The target is a DUF86 domain-containing protein from Coriobacteriia.

Here is its sequence: MSAKATDLARIQEMFDLITETQGQIERLGITEERFKRPATDADRLFSEAIMNRVLRVTEEAGSLSDEALAHYEFERRAIKGVRNRLAHAYGDVDTDIVWDVVQGDFPKLLEGCQAYCDDLGLELESARR

And here is our starting minibinder: MRSERRHVLRFIAINPRKFGEASRIARRILDGEASEEDRREIRRFLKEEFQFSEEDAEEALRP

Predicted structure:
Amino acid sequence: MSAKATDLARIQEMFDLITETQGQIERLGITEERFKRPATDADRLFSEAIMNRVLRVTEEAGSLSDEALAHYEFERRAIKGVRNRLAHAYGDVDTDIVWDVVQGDFPKLLEGCQAYCDDLGLELESARR
Amino acid sequence: MRSERRHVLRFIAINPRKFGEASRIARRILDGEASEEDRREIRRFLKEEFQFSEEDAEEALRP
């Protein structure tokens, strides 16, 4: 599979993960407080799922070619920094970092996915559900 | 979890202006309505346009 095909696959996966996560947060009414200080078993599971989504998204973004990554306001070093902190945070996941990525960086990553596809003349839409 | 190869197929399916007939074939594959001729044609397209191996193409076409 070509490098271009690999980048497109990663872009689609990122787009799907981000839009699915944002939609679930909205539909479930997950607030910053509920995410950071979950009071129920369900909320603890939701918080763990969101942390996993952020890890998955940053792994995909960090694996993009330099050409594809150029369409983001996110530098590779920053993406890898977030990913490394999440991967090393056994028992003490920094929920402030995770929430900041969801609220601030996910919209920027979506814009980058769209910009990349726009430059190639490609439509981009969710492939899930 | 969907494979990377399947994601390329979905990109083809949603881009008829770029990929023409291959887009319509890809949509039929994703909808489970593809003929054996459709499957043969999209394998050729994936190999030629995206440098898929035989294994890549088989994975992308797996239901």
């Amino acid at each position: 599979m070509s490098a271009k095909a690999t980048d497109l696959a990663r872009i689609q996966e990122m787009f799907d993960l981000i839009t699915e996560t944002q939609g679930q947060i909205e539909r479930l009414g997950i607030t910053e407080e509920r995410f950071k200080r979950p009071a129920t078993d369900a909320d603890r599971l939701f918080s763990e799922a969101i942390m996993n989504r952020v890890l998955r998204v940053t792994e995909e973004a960090g694996s993009l070619s330099d050409e594809a990554l150029a369409h983001y306001e996110f530098e590779r070093r920053a993406i890898k920094g977030v990913r490394n902190r999440l991967a090393h945070a056994y028992g003490d996941v920094d929920t402030d970092i995770v929430w900041d990525v969801v609220q601030g960086d996910f919209p920027k990553l979506l814009e980058g996915c769209q910009a990349y596809c726009d430059d190639l003349g490609l439509e981009l839409e969710s492939a899930r559900r | 979890m969907r494979s990377e190869r399947r994601h390329v197929l979905r990109f083809i399916a949603i881009n008829p202006r770029k990929f023409g007939e291959a887009s319509r074939i890809a949509r039929r594959i994703l909808d489970g309505e593809a003929s054996e001729e459709d499957r043969r044609e999209i394998r050729r397209f994936l190999k030629e346009e995206f440098q898929f191996s035989e294994e890549d193409a088989e994975e992308a076409l797996r239901p």

All the structures, and the effect of every edit, are computed predictions rather than measurements.

## Step 1: Position 5

Changing the binder's arginine 5 to valine likely favors complex formation, and by a lot. The starting design can't be placed reliably on the target, but this variant can. Val5, in helix 1, only grazes the target's Met1, so direct contact explains little; perhaps what helps is removing a long, charged side chain. We keep Val5.

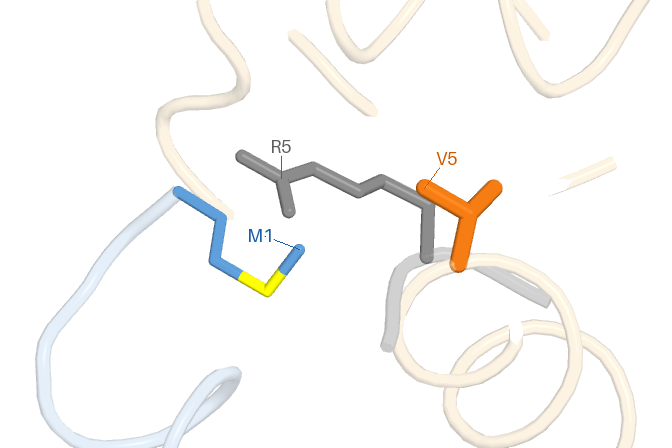
Arginine 5 to valine beside target Met1, with the old side chain gray, the new one orange and the target residue blue. Only one of the repeated predictions is pictured each time, with dashes for its possible hydrogen bonds; only those that persist from model to model count as bonds in the text.

## Step 2: Position 52

Now, when it comes to phenylalanine 52 to arginine, predicted binding gets much worse. In the best design so far, this loop phenylalanine rests against the target's Met1. With arginine, no convincing complex emerges, plausibly because a charged group is a poor partner for a greasy methionine. Phe52 stays.

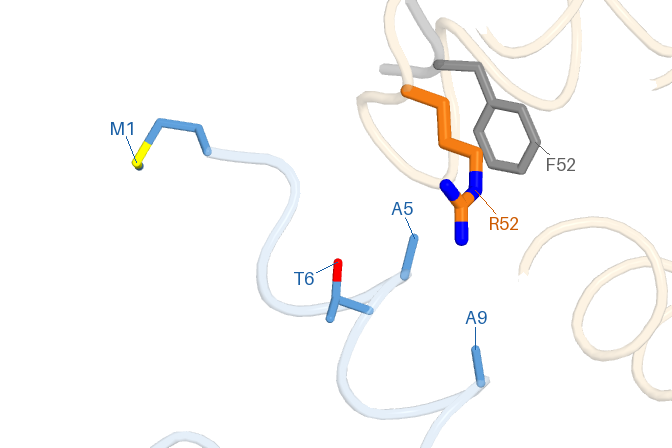
Phenylalanine 52 to arginine, with target Met1, Ala5, Thr6 and Ala9.

## Step 3: Positions 8 and 53

Valine 8 to methionine, together with serine 53 to asparagine, is expected to lower affinity sharply. The binder's Val8, in helix 1, sits against target Ala5, while its loop residue Ser53 just brushes target Met1. After the edits, the binder's placement is uncertain. Methionine may be too long for that spot, but we can't separate the two effects, and we take neither edit.

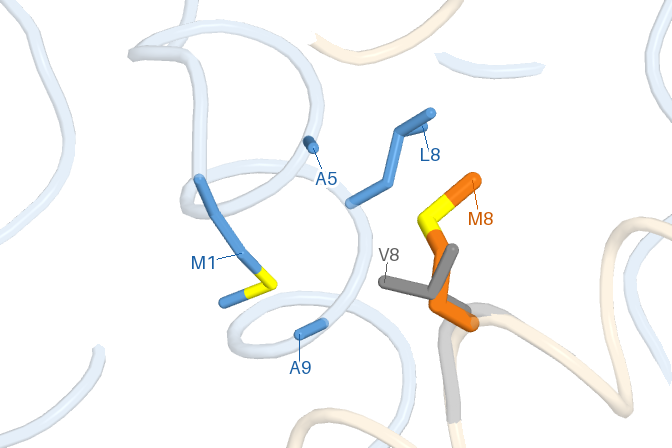
Valine 8 to methionine, with target Met1, Ala5, Leu8 and Ala9.

## Step 4: Position 23

Next is serine 23 to alanine. Predicted affinity for the target: much worse. Ser23, in helix 2, has no lasting contact with the target, yet removing its hydroxyl leaves us without a dependable bound arrangement. The contacts don't explain this one, and we set the variant aside.

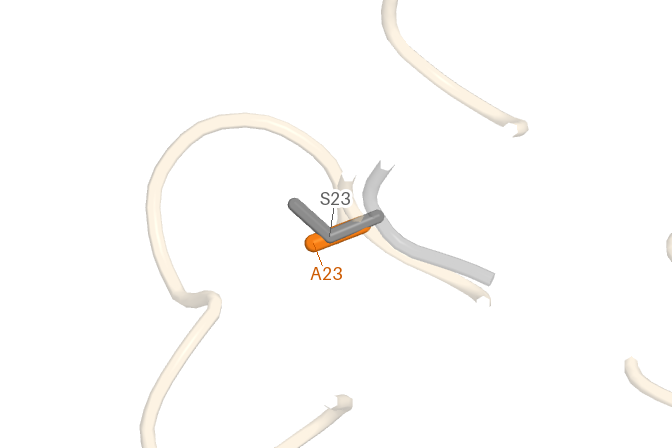
Serine 23 to alanine, with no target residue near enough to draw.

## Step 5: Position 7

Take histidine 7 to arginine, and the computed outcome is a greatly destabilized complex. From helix 1, His7 lies against Ala9, Gln12 and Glu13 on a target helix, and hydrogen bonds to that glutamate. You might think arginine would suit an acidic neighbor, but the variant finds no clear docking position. The compact ring may simply fit better, and we keep it.

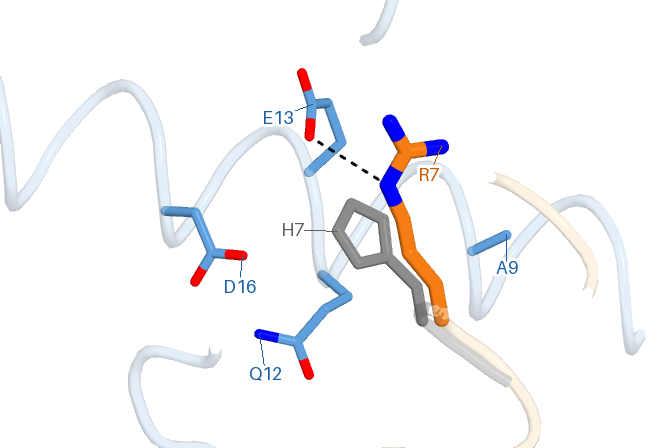
Histidine 7 to arginine, with target Ala9, Gln12, Glu13 and Asp16.

## Step 6: Positions 4 and 51

What glutamate 4 to arginine and glutamine 51 to glycine do to modelled binding is weaken it severely. The binder's Glu4, in helix 1, leans on target Met1. Its Gln51, in a loop, shares a backbone hydrogen bond with that methionine and touches target Ser2. The variant has no well-defined placement. Reversing a charge could be responsible, and so could loosening the loop with glycine. Both edits are dropped.

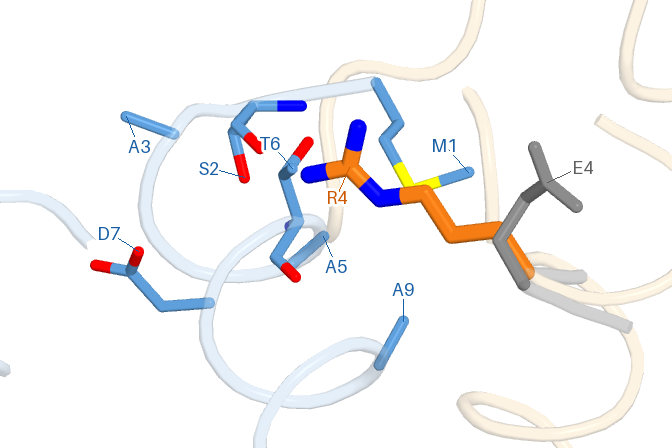
Glutamate 4 to arginine, laid onto the earlier design's pose, with target residues including Met1, Ser2 and Ala5.

## Step 7: Position 19

Phenylalanine 19 to isoleucine likely disfavors complex formation, and strongly. Phe19 reaches from a binder loop to Leu122 in a target loop, and with isoleucine the complex is no longer predicted with confidence. Both side chains are hydrophobic, which suggests that the ring's size or shape matters. We stay with Phe19.

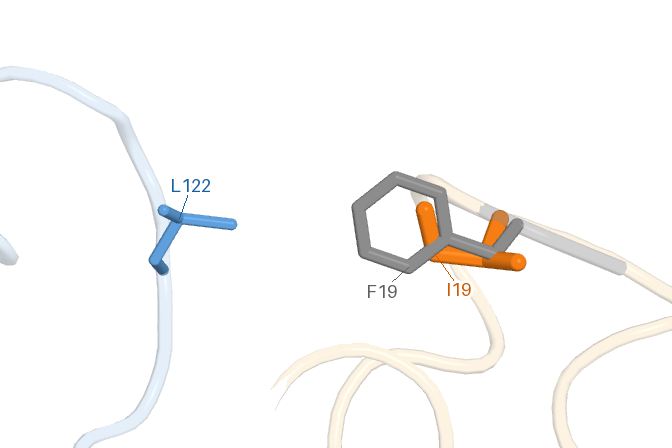
Phenylalanine 19 to isoleucine, beside target Leu122.

## Step 8: Position 56

When it comes to aspartate 56 to glutamate, predicted binding gets better. Asp56, in helix 4, hardly reaches the target's Met1. Glu56 settles against it and hydrogen bonds to its backbone. The charge is the same, so the gain probably comes from the reach of an extra methylene group. This variant, with Val5 and Glu56, becomes the best design so far.

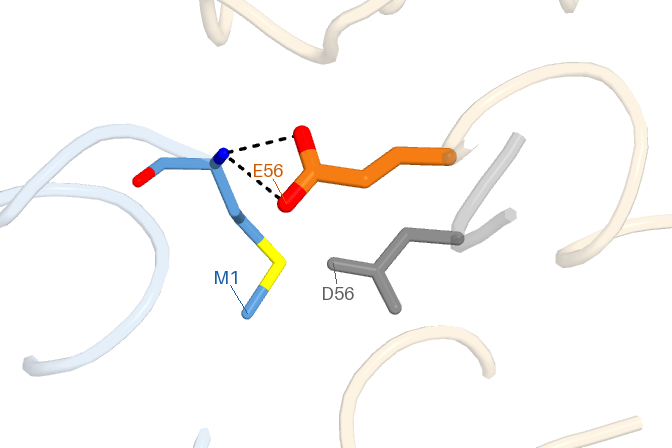
Aspartate 56 to glutamate, beside target Met1.

## Step 9: Positions 7 and 51

Histidine 7 to arginine, paired with glutamine 51 to glycine, is expected to lower affinity a great deal. Beforehand, His7 hydrogen bonds to target Glu13, and Gln51 to the backbone of target Met1. Afterward, we can't say where the binder sits. Arginine alone did badly in step 5, so this tells us little about glycine. Neither goes forward.

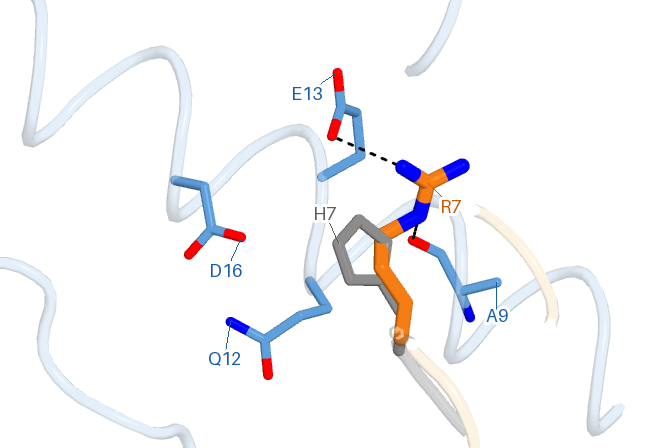
Histidine 7 to arginine, near target Ala9, Gln12, Glu13 and Asp16.

## Step 10: Positions 11 and 23

Here we have phenylalanine 11 to isoleucine and serine 23 to alanine. Predicted affinity: improved. In helix 1, Phe11 touches the target's Leu8, Cys117 and Leu124; Ile11 keeps the leucines and gives up the cysteine. Position 23 still makes no steady contact. Elsewhere, the binder's Arg10 now lies against target Glu125 and hydrogen bonds to its backbone, and the binder's Arg27 gains a salt bridge to the same glutamate.

Perhaps a smaller hydrophobic residue lets that target loop settle closer, but isoleucine isn't tested alone, so the credit goes to the pair. Notice that Ala23 fared badly in step 4, so its effect seems to depend on the surrounding sequence. We carry both edits forward.

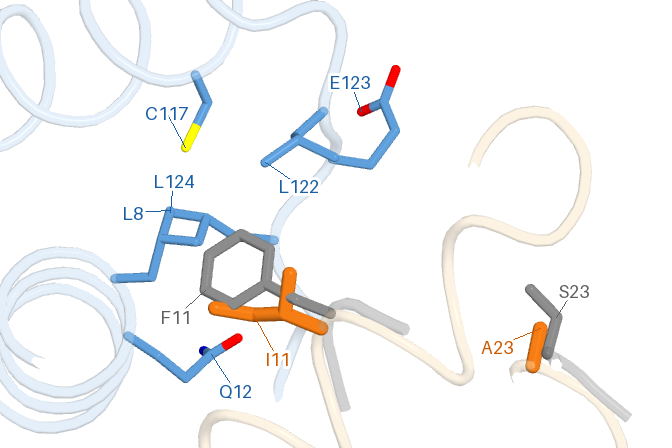
Phenylalanine 11 to isoleucine and serine 23 to alanine, with target residues including Leu8, Cys117 and Leu124.

## Step 11: Positions 7 and 18

Combine histidine 7 to arginine with lysine 18 to glutamate, and the modelled outcome is a far less stable complex. We replace the histidine facing target Glu13, along with a loop lysine that touches target Leu122 and hydrogen bonds to the backbone of target Leu120. No trustworthy arrangement remains. A glutamate side chain can't donate a hydrogen bond as lysine's can, though the arginine could account for the loss by itself. We keep neither.

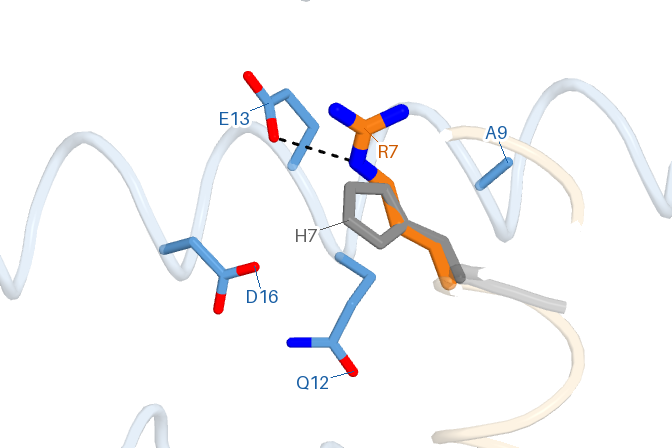
Histidine 7 to arginine, facing target Ala9, Gln12, Glu13 and Asp16.

## Step 12: Position 10

What arginine 10 to lysine does to predicted binding is weaken it drastically. From helix 1, Arg10 forms salt bridges with the target's Asp16 and Glu125, lies along its Gln12 and Glu125, and hydrogen bonds to the Glu125 backbone. Lysine preserves the charge, yet the binder loses its defined position. Presumably it takes arginine's broad guanidinium group to link the target's helix and loop. Arg10 stays.

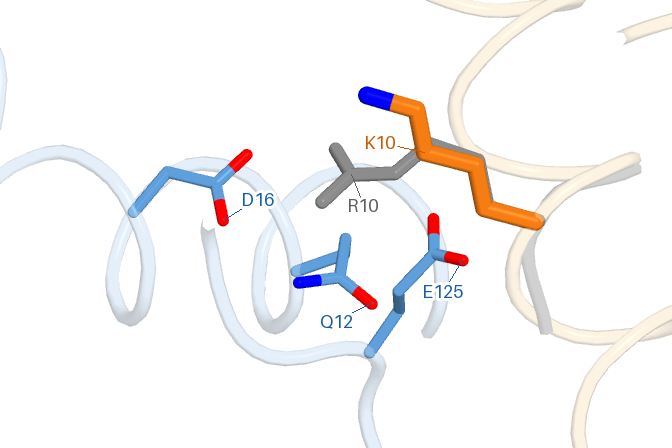
Arginine 10 to lysine, laid onto the earlier design's pose, with target Gln12, Asp16 and Glu125.

## Step 13: Position 7

Histidine 7 to arginine, now alone on the best design so far, likely disfavors complex formation by a wide margin. This time we have a complex to inspect. Arg7 still touches target Ala9, Gln12 and Glu13, and a salt bridge replaces the hydrogen bond to Glu13. But the binder's Arg10 loses its packing and salt bridge with target Glu125, and its Ile11 loses target Leu124. The longer side chain seems to make an attractive local contact at its neighbors' expense. We retain His7.

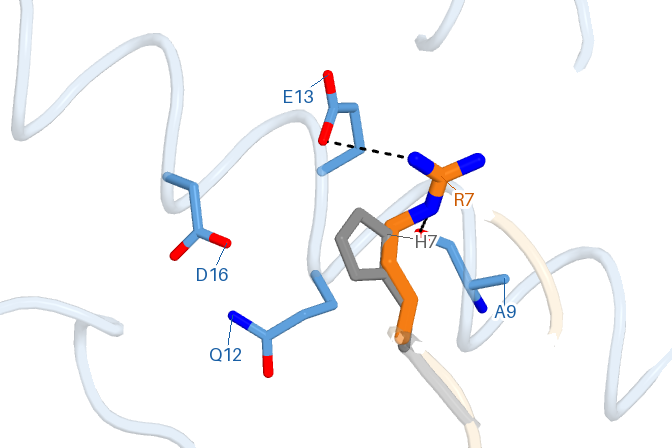
Histidine 7 to arginine, alongside target Ala9, Gln12, Glu13 and Asp16.

## Step 14: Position 56

As for glutamate 56 to phenylalanine, computed binding gets far worse. An aromatic ring can pair well with methionine, but this one only skims target Met1, and glutamate's hydrogen bond to the backbone is gone. Taken with the aspartate result, that suggests this position needs both reach and a hydrogen bond acceptor. Glu56 remains.

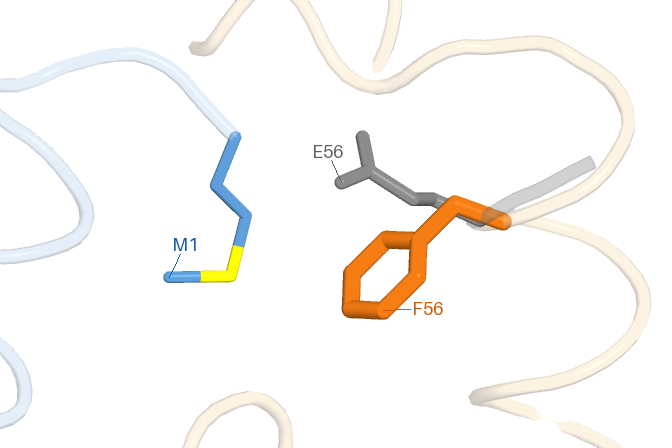
Glutamate 56 to phenylalanine, beside target Met1.

## Step 15: Positions 4 and 50

Glutamate 4 to aspartate, with phenylalanine 50 to alanine, is expected to lower affinity steeply. Phe50, in helix 3, covers target Ala5 and uses its backbone to hydrogen bond with target Ser2. Ala50 loses that bonding and scarcely meets Ala5, so the ring may help hold the backbone in place. Meanwhile, Asp4 trades target Met1 for a glancing touch on target Ala9, and the binder's Glu56 stops packing against Met1. Either edit could be responsible, and we discard both.

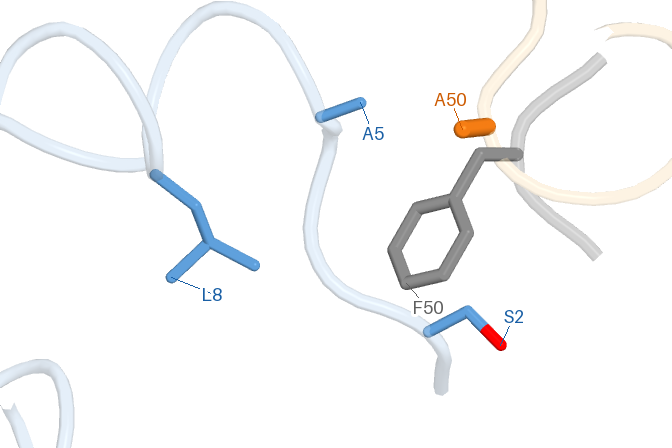
Phenylalanine 50 to alanine, with target Ser2, Ala5 and Leu8.

## Step 16: Position 27

What arginine 27 to lysine does to predicted binding is weaken it, clearly though less severely. Arg27, in helix 2, forms a salt bridge with target Glu125, whereas Lys27 makes no consistent contact. The binder's Arg10 also loses its packing and salt bridge there, and a new bridge from binder Arg17 to target Glu123 doesn't make up the difference. Arg27 may help hold Glu125 where Arg10 can reach it, and we keep it.

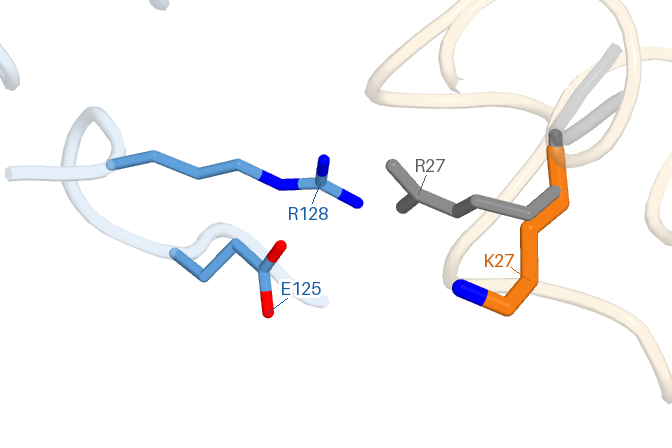
Arginine 27 to lysine, with target Glu125 and Arg128.

## What this target wants

The best design overall carries arginine 5 to valine, phenylalanine 11 to isoleucine, serine 23 to alanine and aspartate 56 to glutamate, and it is predicted to bind far better than the start.

Here is its sequence: MRSEVRHVLRIIAINPRKFGEAARIARRILDGEASEEDRREIRRFLKEEFQFSEEEAEEALRP

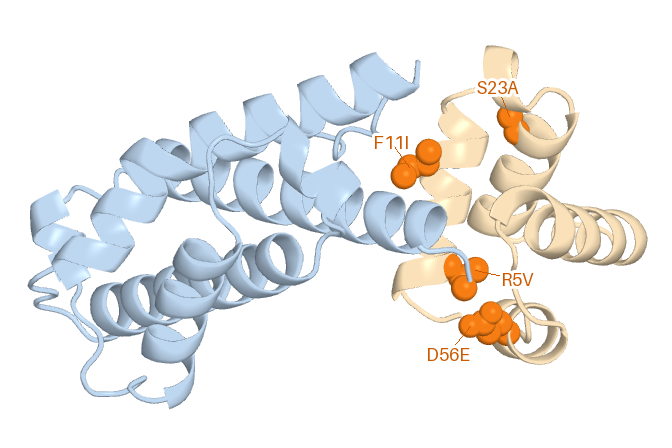
The whole final complex, with the target pale blue, the binder pale orange and the side chains that differ from the start as orange spheres.

So what do the predictions favor? At the target's N terminus, they favor surrounding Met1 with the binder's Glu4, an aromatic Phe52 and a glutamate at 56, long enough to reach the backbone. Binder Phe50 and Gln51 add backbone hydrogen bonds, and nearby at position 5, valine is much preferred to arginine.

Along the target's first helix and its C-terminal loop, they favor a binder with compact His7, modestly sized hydrophobic residues at 8 and 11, and arginines at 10 and 27 converging on target Glu125. Remember that Ile11 is supported only together with Ala23. An aromatic ring at binder position 19 suits target Leu122, and the binder's Ile14, Asn15 and Lys18 also contact this stretch, though none is tested alone.

And they argue against arginine at 7 or 52, lysine at 10 or 27, isoleucine at 19, and aspartate or phenylalanine at 56. In these models, matching charge or greasiness isn't enough: a side chain also needs the length and shape to reach its partner without disturbing its neighbors.